User: The target is a bacterial cysteine-rich CPCC domain-containing protein: MRKLFRKNNTKLRCPCCNYKTLKEFGNYDICPVCFWEDDGVVDLDIISGPNHISLRQAQRNFMMFGGCDEHALSFVRKPKANEY

The starting antibody Fv, numbered sequentially along each chain, is: VH: EVQLVESGPALVKPTQTLTLTCSFSGFSLSDIGVSLSWIRQPPGKALEWLALISGFVDDDYITYSSSLKTRLTISKDTSKSQVVLTMTNMDPVDTATYYCARRGRNEEFYYFGLDLWGRGTLVTVSS VL: QPVLTQPPSASGTPGQRVTISCSGSSSNIGKYSVSWYQQVPGTAPKLLIYGNDERPSGVPDRFSGSKSATSASLAISGLQSEDEADYYCAAIENSDEITAVFGGGTKLTVL

This is the structural model for those sequences.
Amino acid sequence: MRKLFRKNNTKLRCPCCNYKTLKEFGNYDICPVCFWEDDGVVDLDIISGPNHISLRQAQRNFMMFGGCDEHALSFVRKPKANEY
Amino acid sequence: EVQLVESGPALVKPTQTLTLTCSFSGFSLSDIGVSLSWIRQPPGKALEWLALISGFVDDDYITYSSSLKTRLTISKDTSKSQVVLTMTNMDPVDTATYYCARRGRNEEFYYFGLDLWGRGTLVTVSS
Amino acid sequence: QPVLTQPPSASGTPGQRVTISCSGSSSNIGKYSVSWYQQVPGTAPKLLIYGNDERPSGVPDRFSGSKSATSASLAISGLQSEDEADYYCAAIENSDEITAVFGGGTKLTVL
């Protein structure tokens, strides 16, 4: 049986900012738009180890100031057209 | 077409509760990065931000002006594409034009930037 | 007293360059981006600058923004009579809670 593959140009949505920036879930990739490090946590209230805040707080931070936390603001970029 | 339209009473008596409605079309509060704010402007005076609501993710996110938060409630009615602001205990100093404004998702406005405004509605609180 | 402080007025003649300041603190401009709004009398505000220095589509490049430390500046080069308006800065304020704030506004007169 052939191994199924995903298209390499199809990104998954970041759980914090909802832009299509992640290659896969739970691989500790950092979202370039909001700087959330994807540790596989999707429960809103669990404190994320690498991020040191809950996903709920990160989503609120992103909605207000454009990053998962204040530290992120030195590293984030605006989303690209294909990331919407 | 993308639009915001404010509606509500033109005249309110002191101590009454003001209810304002922002009717929107051409976008969804569930769209990425989208939120609606209420802003007021007394005649000849500065803009004052009042409240924000977003339906972006699993729960609505709501935040209020620190000085007015005990008097404000913001909510949405998804079935009507409307956002509603209530403000209790109105006083003549609350006379202002009230605006509804959107922070949109387009790449020009991904930070806090209010890229679409309604024309505003004047509310007079008579003494 | 507004959290963000702007001069109440500014003036210039056509063709000149004018700057409008916006002074804040570490709880707002020191951490978060600034936006600027133009309000022609009798109309709603219009977004002029976001992200400190970015222009929305349709805003001429003679409008520019900058930020240094806890202050921001709007510059208008090649001043035109239609630039006569009120100008407001805005930013996120994060002290006890995360909110938004506007500056007190600057009335620009074109002589």

Advisor: Every structure described here, and every gain, loss or lack of change, is a computed estimate rather than a measurement.

User: What does light-chain Tyr32→Ala do?

Advisor: This CDR-L1 tyrosine lies against target Phe65, Glu70 and Leu73 and hydrogen-bonds to Glu70. The mutant ranks far lower than the baseline, the starting design, so the tyrosine stays. No reliable binding pose emerges, probably because alanine offers neither a ring to cover the hydrophobic residues nor a hydroxyl for the glutamate.

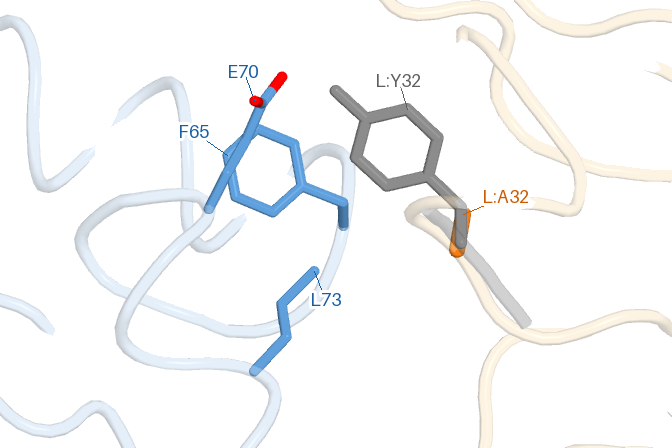
Light-chain Tyr32→Ala, laid onto the baseline pose near target Phe65, Glu70 and Leu73, with the old side chain gray, the new one orange and target residues blue. Each close-up shows one of several predicted models, with close polar atoms joined by dashes; some don't hold up in repeat predictions, and the text doesn't count them.

User: What about heavy-chain Ile32→His?

Advisor: Ile32, in CDR-H1, rests on target Asn18 and Tyr19. Predicted binding is unchanged, and the replacement is not adopted. Histidine keeps those contacts and adds a hydrogen bond to the Asn18 backbone, which may only repay the cost of taking a polar group out of water.

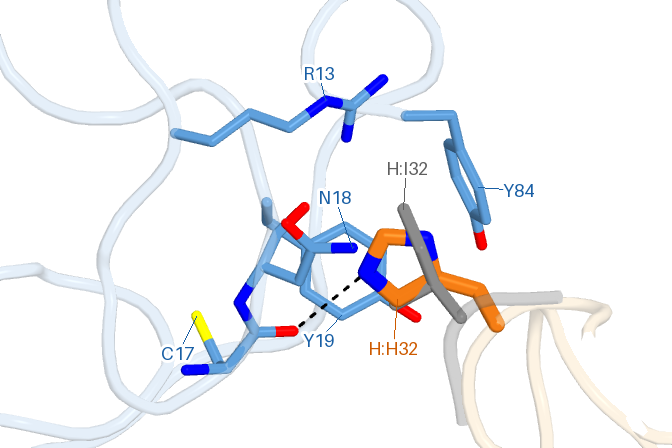
Heavy-chain Ile32→His near target Cys17, Asn18 and Tyr19.

User: And heavy-chain Arg105→Lys?

Advisor: This CDR-H3 arginine lies against target Tyr84. The mutant ranks about level with the baseline, so arginine remains. Lysine only grazes Tyr19 and Tyr84, while heavy-chain Val57 takes over from Phe56 in touching target Asn18. In this pose, the arginine's contact seems to contribute little.

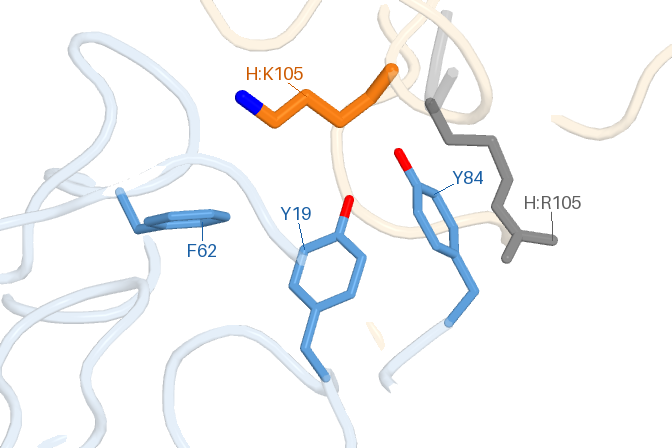
Heavy-chain Arg105→Lys with target Tyr19, Phe62 and Tyr84.

User: How does heavy-chain Asn106→Thr fare?

Advisor: Asn106, also in CDR-H3, just brushes target Tyr84. The replacement is expected to leave affinity much as it is and is set aside. Threonine makes no lasting contact, and there was probably little to lose.

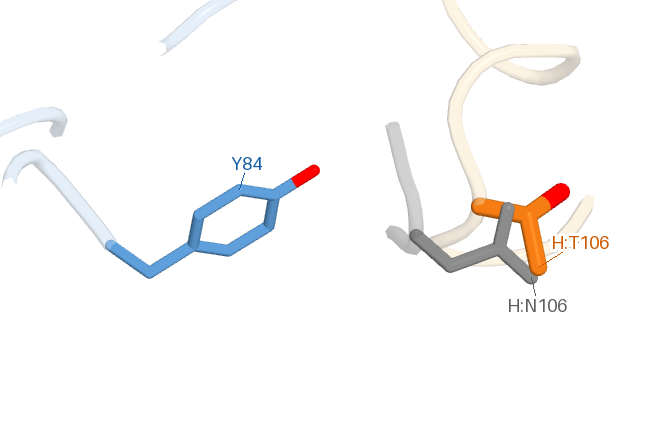
Heavy-chain Asn106→Thr near target Tyr84.

User: What happens with light-chain Tyr50→Phe?

Advisor: This framework tyrosine has no consistent contact with the target. Predicted binding stays about the same, as does the baseline. Phenylalanine makes no steady contact either, suggesting that the hydroxyl is dispensable. Heavy-chain Arg105 slips off target Tyr84 at no evident cost.

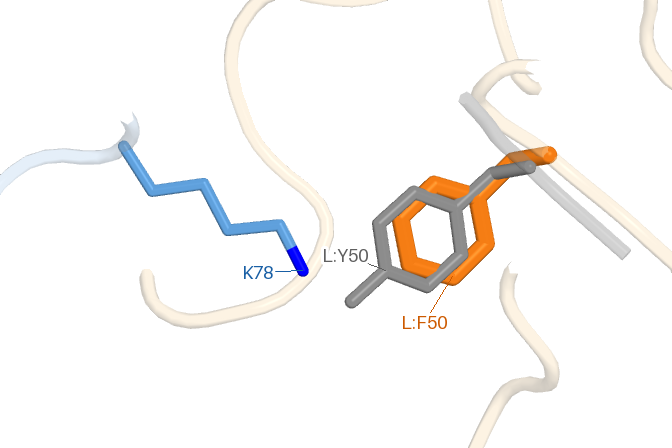
Light-chain Tyr50→Phe with target Lys78.

User: What if heavy-chain Ile32→Leu and Arg103→Gln are combined?

Advisor: Ile32 touches target Asn18 and Tyr19, while Arg103, in CDR-H3, lies against Met63 and hydrogen-bonds to its backbone. The pair ranks much like the baseline and is not kept. Leucine holds only Asn18, glutamine scarcely reaches Met63, and heavy-chain Arg105 again leaves Tyr84. The Arg103 hydrogen bond appears expendable, although the two replacements could offset each other.

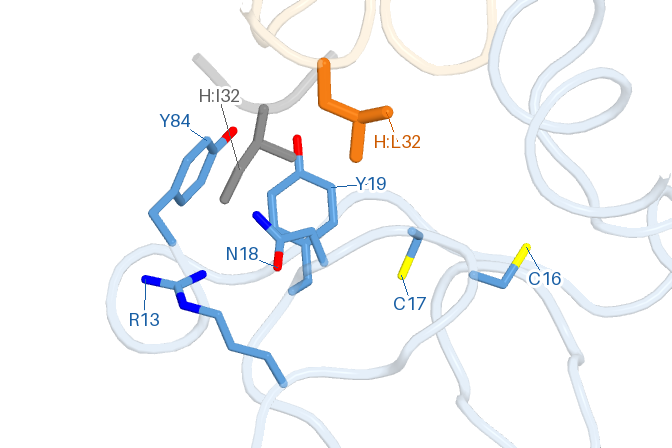
Heavy-chain Ile32→Leu near target Cys17, Asn18 and Tyr19.

User: What is the effect of light-chain Asn94→Ile?

Advisor: Asn94, in CDR-L3, hydrogen-bonds to target Glu70. Isoleucine is predicted to impair binding, so asparagine stays. The mutant has no dependable pose, but a plausible reason is that it puts a hydrocarbon beside a carboxylate that needs hydrogen-bond donors.

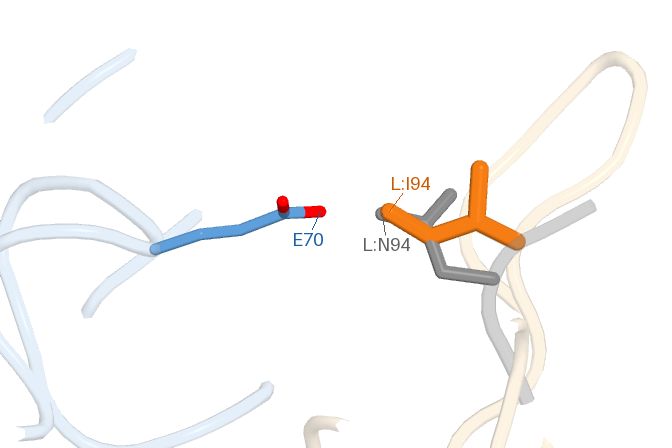
Light-chain Asn94→Ile near target Glu70.

User: How about heavy-chain Phe56→Leu with Arg103→Gly?

Advisor: Phe56, in CDR-H2, contacts target Cys17, Asn18 and Met63, and Arg103 has its hydrogen bond to the Met63 backbone. This mutant ranks higher and becomes the baseline.

Leucine sits against target Gln59, Arg60 and Met63, and glycine has no steady contact. Heavy-chain Arg105 leaves Tyr84 to lie on Phe62 and hydrogen-bond to the backbone of Phe62 and Met63. Heavy-chain Ile32 loses target Tyr19, and heavy-chain Thr63 loses target Met64. The smaller side chains may let the loops settle differently on the target's helix, but neither replacement can be credited alone.

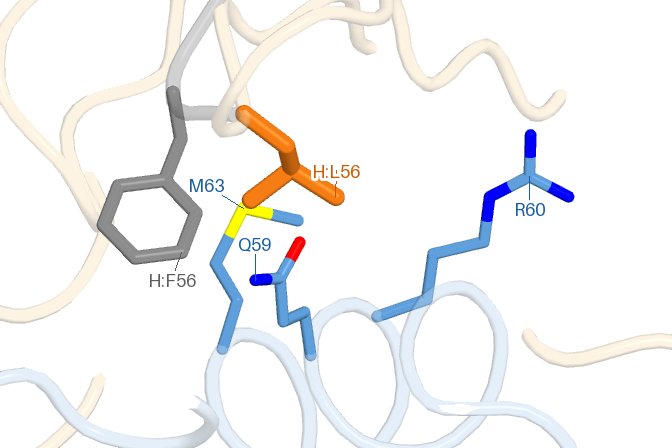
Heavy-chain Phe56→Leu near target Gln59, Arg60 and Met63, with the earlier binder laid onto the mutant's pose.

User: What does heavy-chain Gly33→Phe do?

Advisor: This CDR-H1 glycine makes only a glancing contact with target Met63. The replacement is expected to enhance affinity and joins the baseline. The ring nestles against Cys17, Gln59, Phe62 and Met63, while heavy-chain Leu56 gives up Met63. It likely fills a largely hydrophobic space that glycine leaves empty.

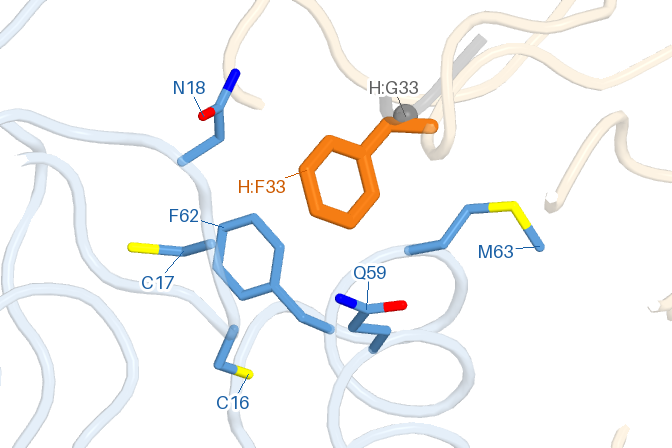
Heavy-chain Gly33→Phe among target Cys17, Gln59, Phe62 and Met63.

User: And heavy-chain Arg105→Ala together with light-chain Lys31→Gly?

Advisor: Arg105 now hydrogen-bonds to the backbone of target Phe62, Met63 and Met64 and lies against Phe62, Met63 and Phe65. Lys31, in CDR-L1, forms a salt bridge with Glu70. Predicted binding is reduced, and both original residues stay.

Alanine loses steady contact, and glycine only skims Glu70 and Leu73. Heavy-chain Asp59 also loses its salt bridge to target Arg60, and some new packing elsewhere does not compensate. Removing the polar links probably accounts for the drop, though the cost cannot be divided between the replacements.

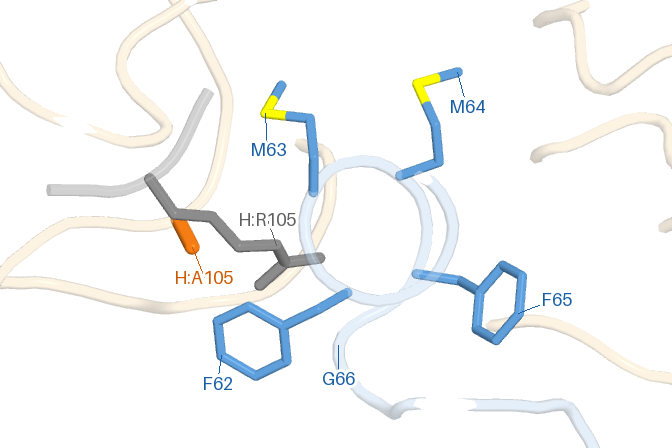
Heavy-chain Arg105→Ala beside target Phe62, Met63, Met64 and Phe65.

User: What about light-chain Lys31→Arg?

Advisor: The lysine pairs with target Glu70. With arginine, predicted binding is essentially unchanged, so lysine is retained. The salt bridge survives, and light-chain Tyr32 gains packing against Glu70. Either positive side chain seems to serve.

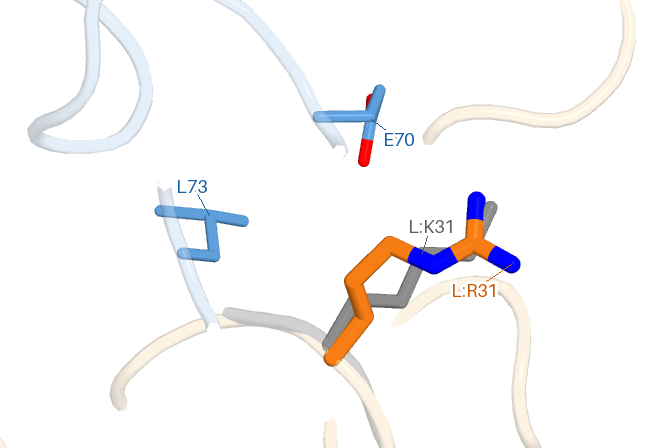
Light-chain Lys31→Arg near target Glu70 and Leu73.

User: How do heavy-chain Leu52→Val and Ser54→Lys fare together?

Advisor: Both are in CDR-H2, with Leu52 against target Met64 and Ser54 against Met63. The pair is predicted to impair binding severely and is dropped. No trustworthy pose results. Valine may be too short to reach Met64, or lysine too long and charged to fit beside Met63; this mutant cannot separate the two.

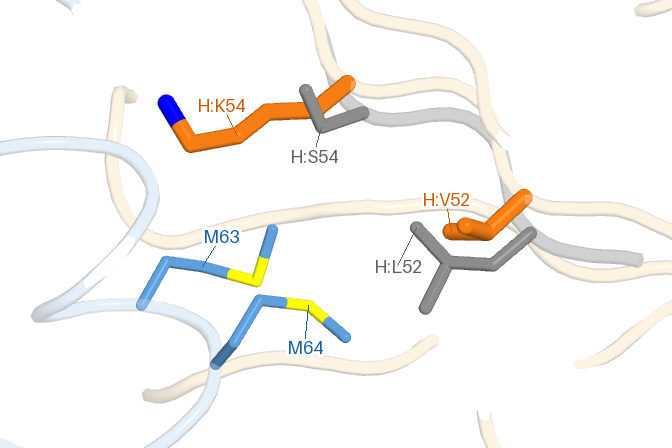
Heavy-chain Leu52→Val and Ser54→Lys near target Met63 and Met64.

User: And heavy-chain Leu52→Phe?

Advisor: Leucine's partner here is target Met64. The mutant ranks about the same as the baseline, which keeps leucine. Phenylalanine reaches both Met63 and Met64. Among the other heavy-chain residues, Leu56 regains target Met63, Tyr61 loses it, and Tyr111 picks up Lys78. The site seems to accept a larger hydrophobic group without rewarding it.

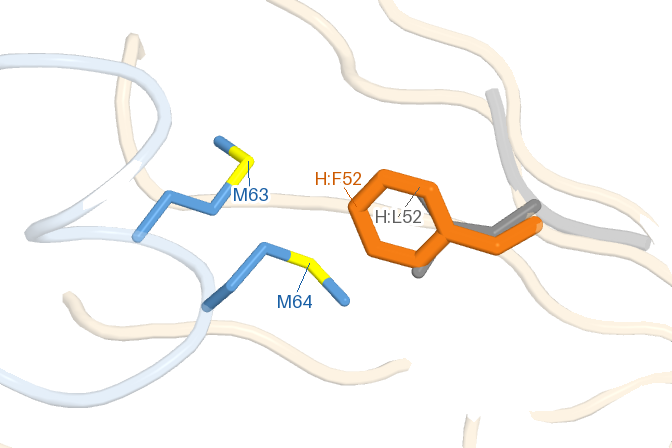
Heavy-chain Leu52→Phe near target Met63 and Met64.

User: What happens with heavy-chain Phe33→Val?

Advisor: The ring contacts target Cys17, Gln59, Phe62 and Met63. Valine is expected to reduce affinity sharply, so phenylalanine stays. Only the Phe62 contact remains, and although heavy-chain Ile32 picks up Gln59, heavy-chain Asp59 loses its packing on Arg56. Hydrophobicity alone seems insufficient without the ring's reach. Since glycine is workable here, valine's branching close to the backbone may carry a cost of its own.

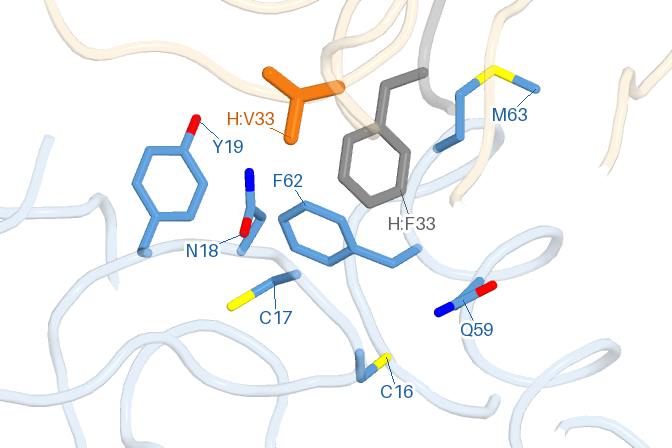
Heavy-chain Phe33→Val among target Cys17, Gln59, Phe62 and Met63.

User: What is the effect of heavy-chain Val57→Ile?

Advisor: In the current baseline, this CDR-H2 valine has no lasting target contact. Predicted binding is improved, and the replacement is carried forward. Isoleucine lies against target Asn18 and Gln59, and its backbone hydrogen-bonds to Gln59.

Heavy-chain Leu56 and Tyr111 and light-chain Tyr32 also gain contacts. The losses include the salt bridge from heavy-chain Asp59 to target Arg60 and a backbone hydrogen bond from heavy-chain Asn106 to target Tyr19. The extra carbon probably helps seat the loop, though the benefit may be spread across these shifts.

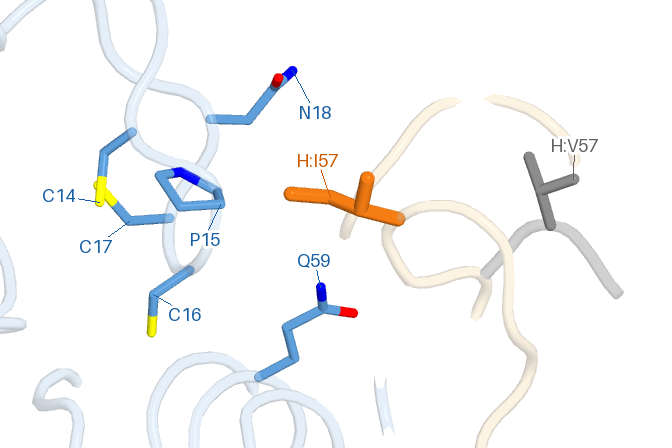
Heavy-chain Val57→Ile near target Cys17, Asn18 and Gln59, with the earlier binder laid onto the mutant's pose.

User: How about heavy-chain Ile32→Pro?

Advisor: By now Ile32 only brushes target Asn18. The replacement has no clear effect on predicted binding and is not adopted. Proline touches Asn18 just as lightly, and neighboring heavy-chain Phe33 gains contact with Gln59. Together with histidine and leucine, this suggests a tolerant position at the edge of the interface.

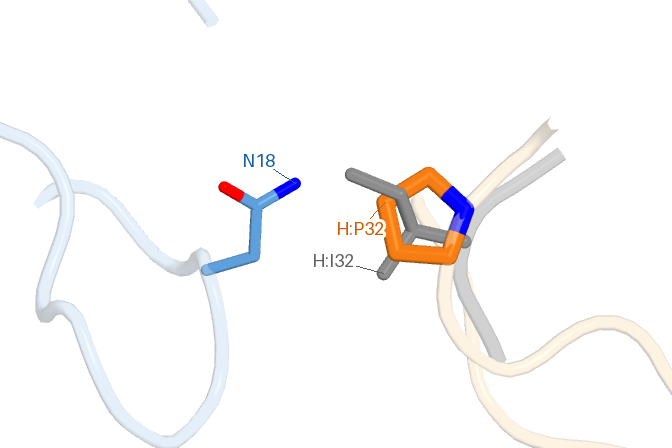
Heavy-chain Ile32→Pro near target Asn18.

User: What does heavy-chain Glu107→Trp do?

Advisor: This CDR-H3 glutamate rests against target Tyr84. The mutant ranks far lower, so glutamate remains. Tryptophan finds no steady contact, but that small loss hardly explains so large a drop. Its bulk, or the missing charge, may disturb the loop that also carries Arg105.

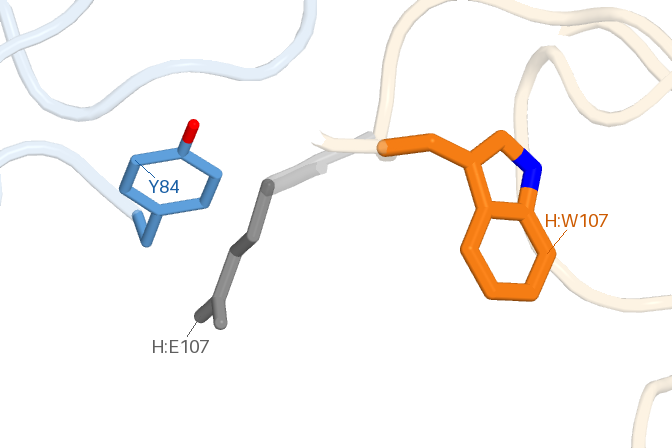
Heavy-chain Glu107→Trp near target Tyr84.

User: And light-chain Tyr32→Ala on the current baseline?

Advisor: The tyrosine still covers target Phe65, Glu70 and Leu73 and hydrogen-bonds to Glu70. Predicted binding is again greatly reduced, and tyrosine is kept. Alanine makes no consistent contact. Light-chain Lys31 now touches Leu73 and light-chain Asn94 touches Phe65, but they apparently cannot substitute for the ring and its hydroxyl.

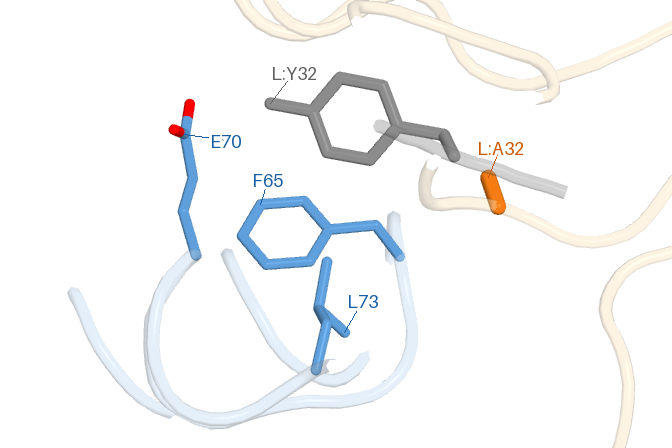
Light-chain Tyr32→Ala near target Phe65, Glu70 and Leu73.

User: Which design is best overall?

Advisor: It carries heavy-chain Gly33→Phe, Phe56→Leu, Val57→Ile and Arg103→Gly, with the light chain unaltered. It ranks far higher than the start, and its interface is predicted with confidence.

Its sequence is: VH: EVQLVESGPALVKPTQTLTLTCSFSGFSLSDIFVSLSWIRQPPGKALEWLALISGLIDDDYITYSSSLKTRLTISKDTSKSQVVLTMTNMDPVDTATYYCARGGRNEEFYYFGLDLWGRGTLVTVSS VL: QPVLTQPPSASGTPGQRVTISCSGSSSNIGKYSVSWYQQVPGTAPKLLIYGNDERPSGVPDRFSGSKSATSASLAISGLQSEDEADYYCAAIENSDEITAVFGGGTKLTVL

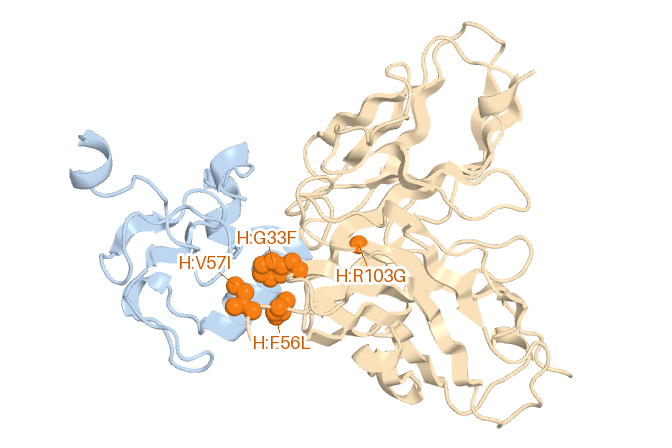
The final complex, with the target pale blue, the binder pale orange and the side chains that differ from the start as orange spheres.

User: What does this target want from a binder?

Advisor: The predictions favor hydrophobic cover over the target's helix from Gln59 to Phe65. Heavy-chain position 33 does best with an aromatic ring reaching target Cys17, Phe62 and Met63, and position 57 prefers isoleucine to valine beside Asn18 and Gln59. Leucine or phenylalanine at heavy-chain 52 suits target Met64, which heavy-chain Tyr61 and light-chain Ile92 and Ile98 also cover. Heavy-chain Leu56 and Gly103 are favored as a pair, with Arg105 then supplying hydrogen bonds to the helix backbone.

Around target Glu70, the predictions favor light-chain Tyr32, a hydrogen-bond donor such as asparagine at light-chain 94, and lysine or arginine at light-chain 31. The modelled interface also has salt bridges from heavy-chain Asp59 to target Arg56 and from light-chain Glu54 to target Lys78, though neither is tested by replacement.

The replacements tried at heavy-chain 32 and 106 and light-chain 50 make little predicted difference. Those to avoid are alanine at light-chain 32, isoleucine at light-chain 94, valine at heavy-chain 33 and tryptophan at heavy-chain 107. The predictions also disfavor combining heavy-chain Val52 with Lys54, or removing the positive side chains of heavy-chain Arg105 and light-chain Lys31 together.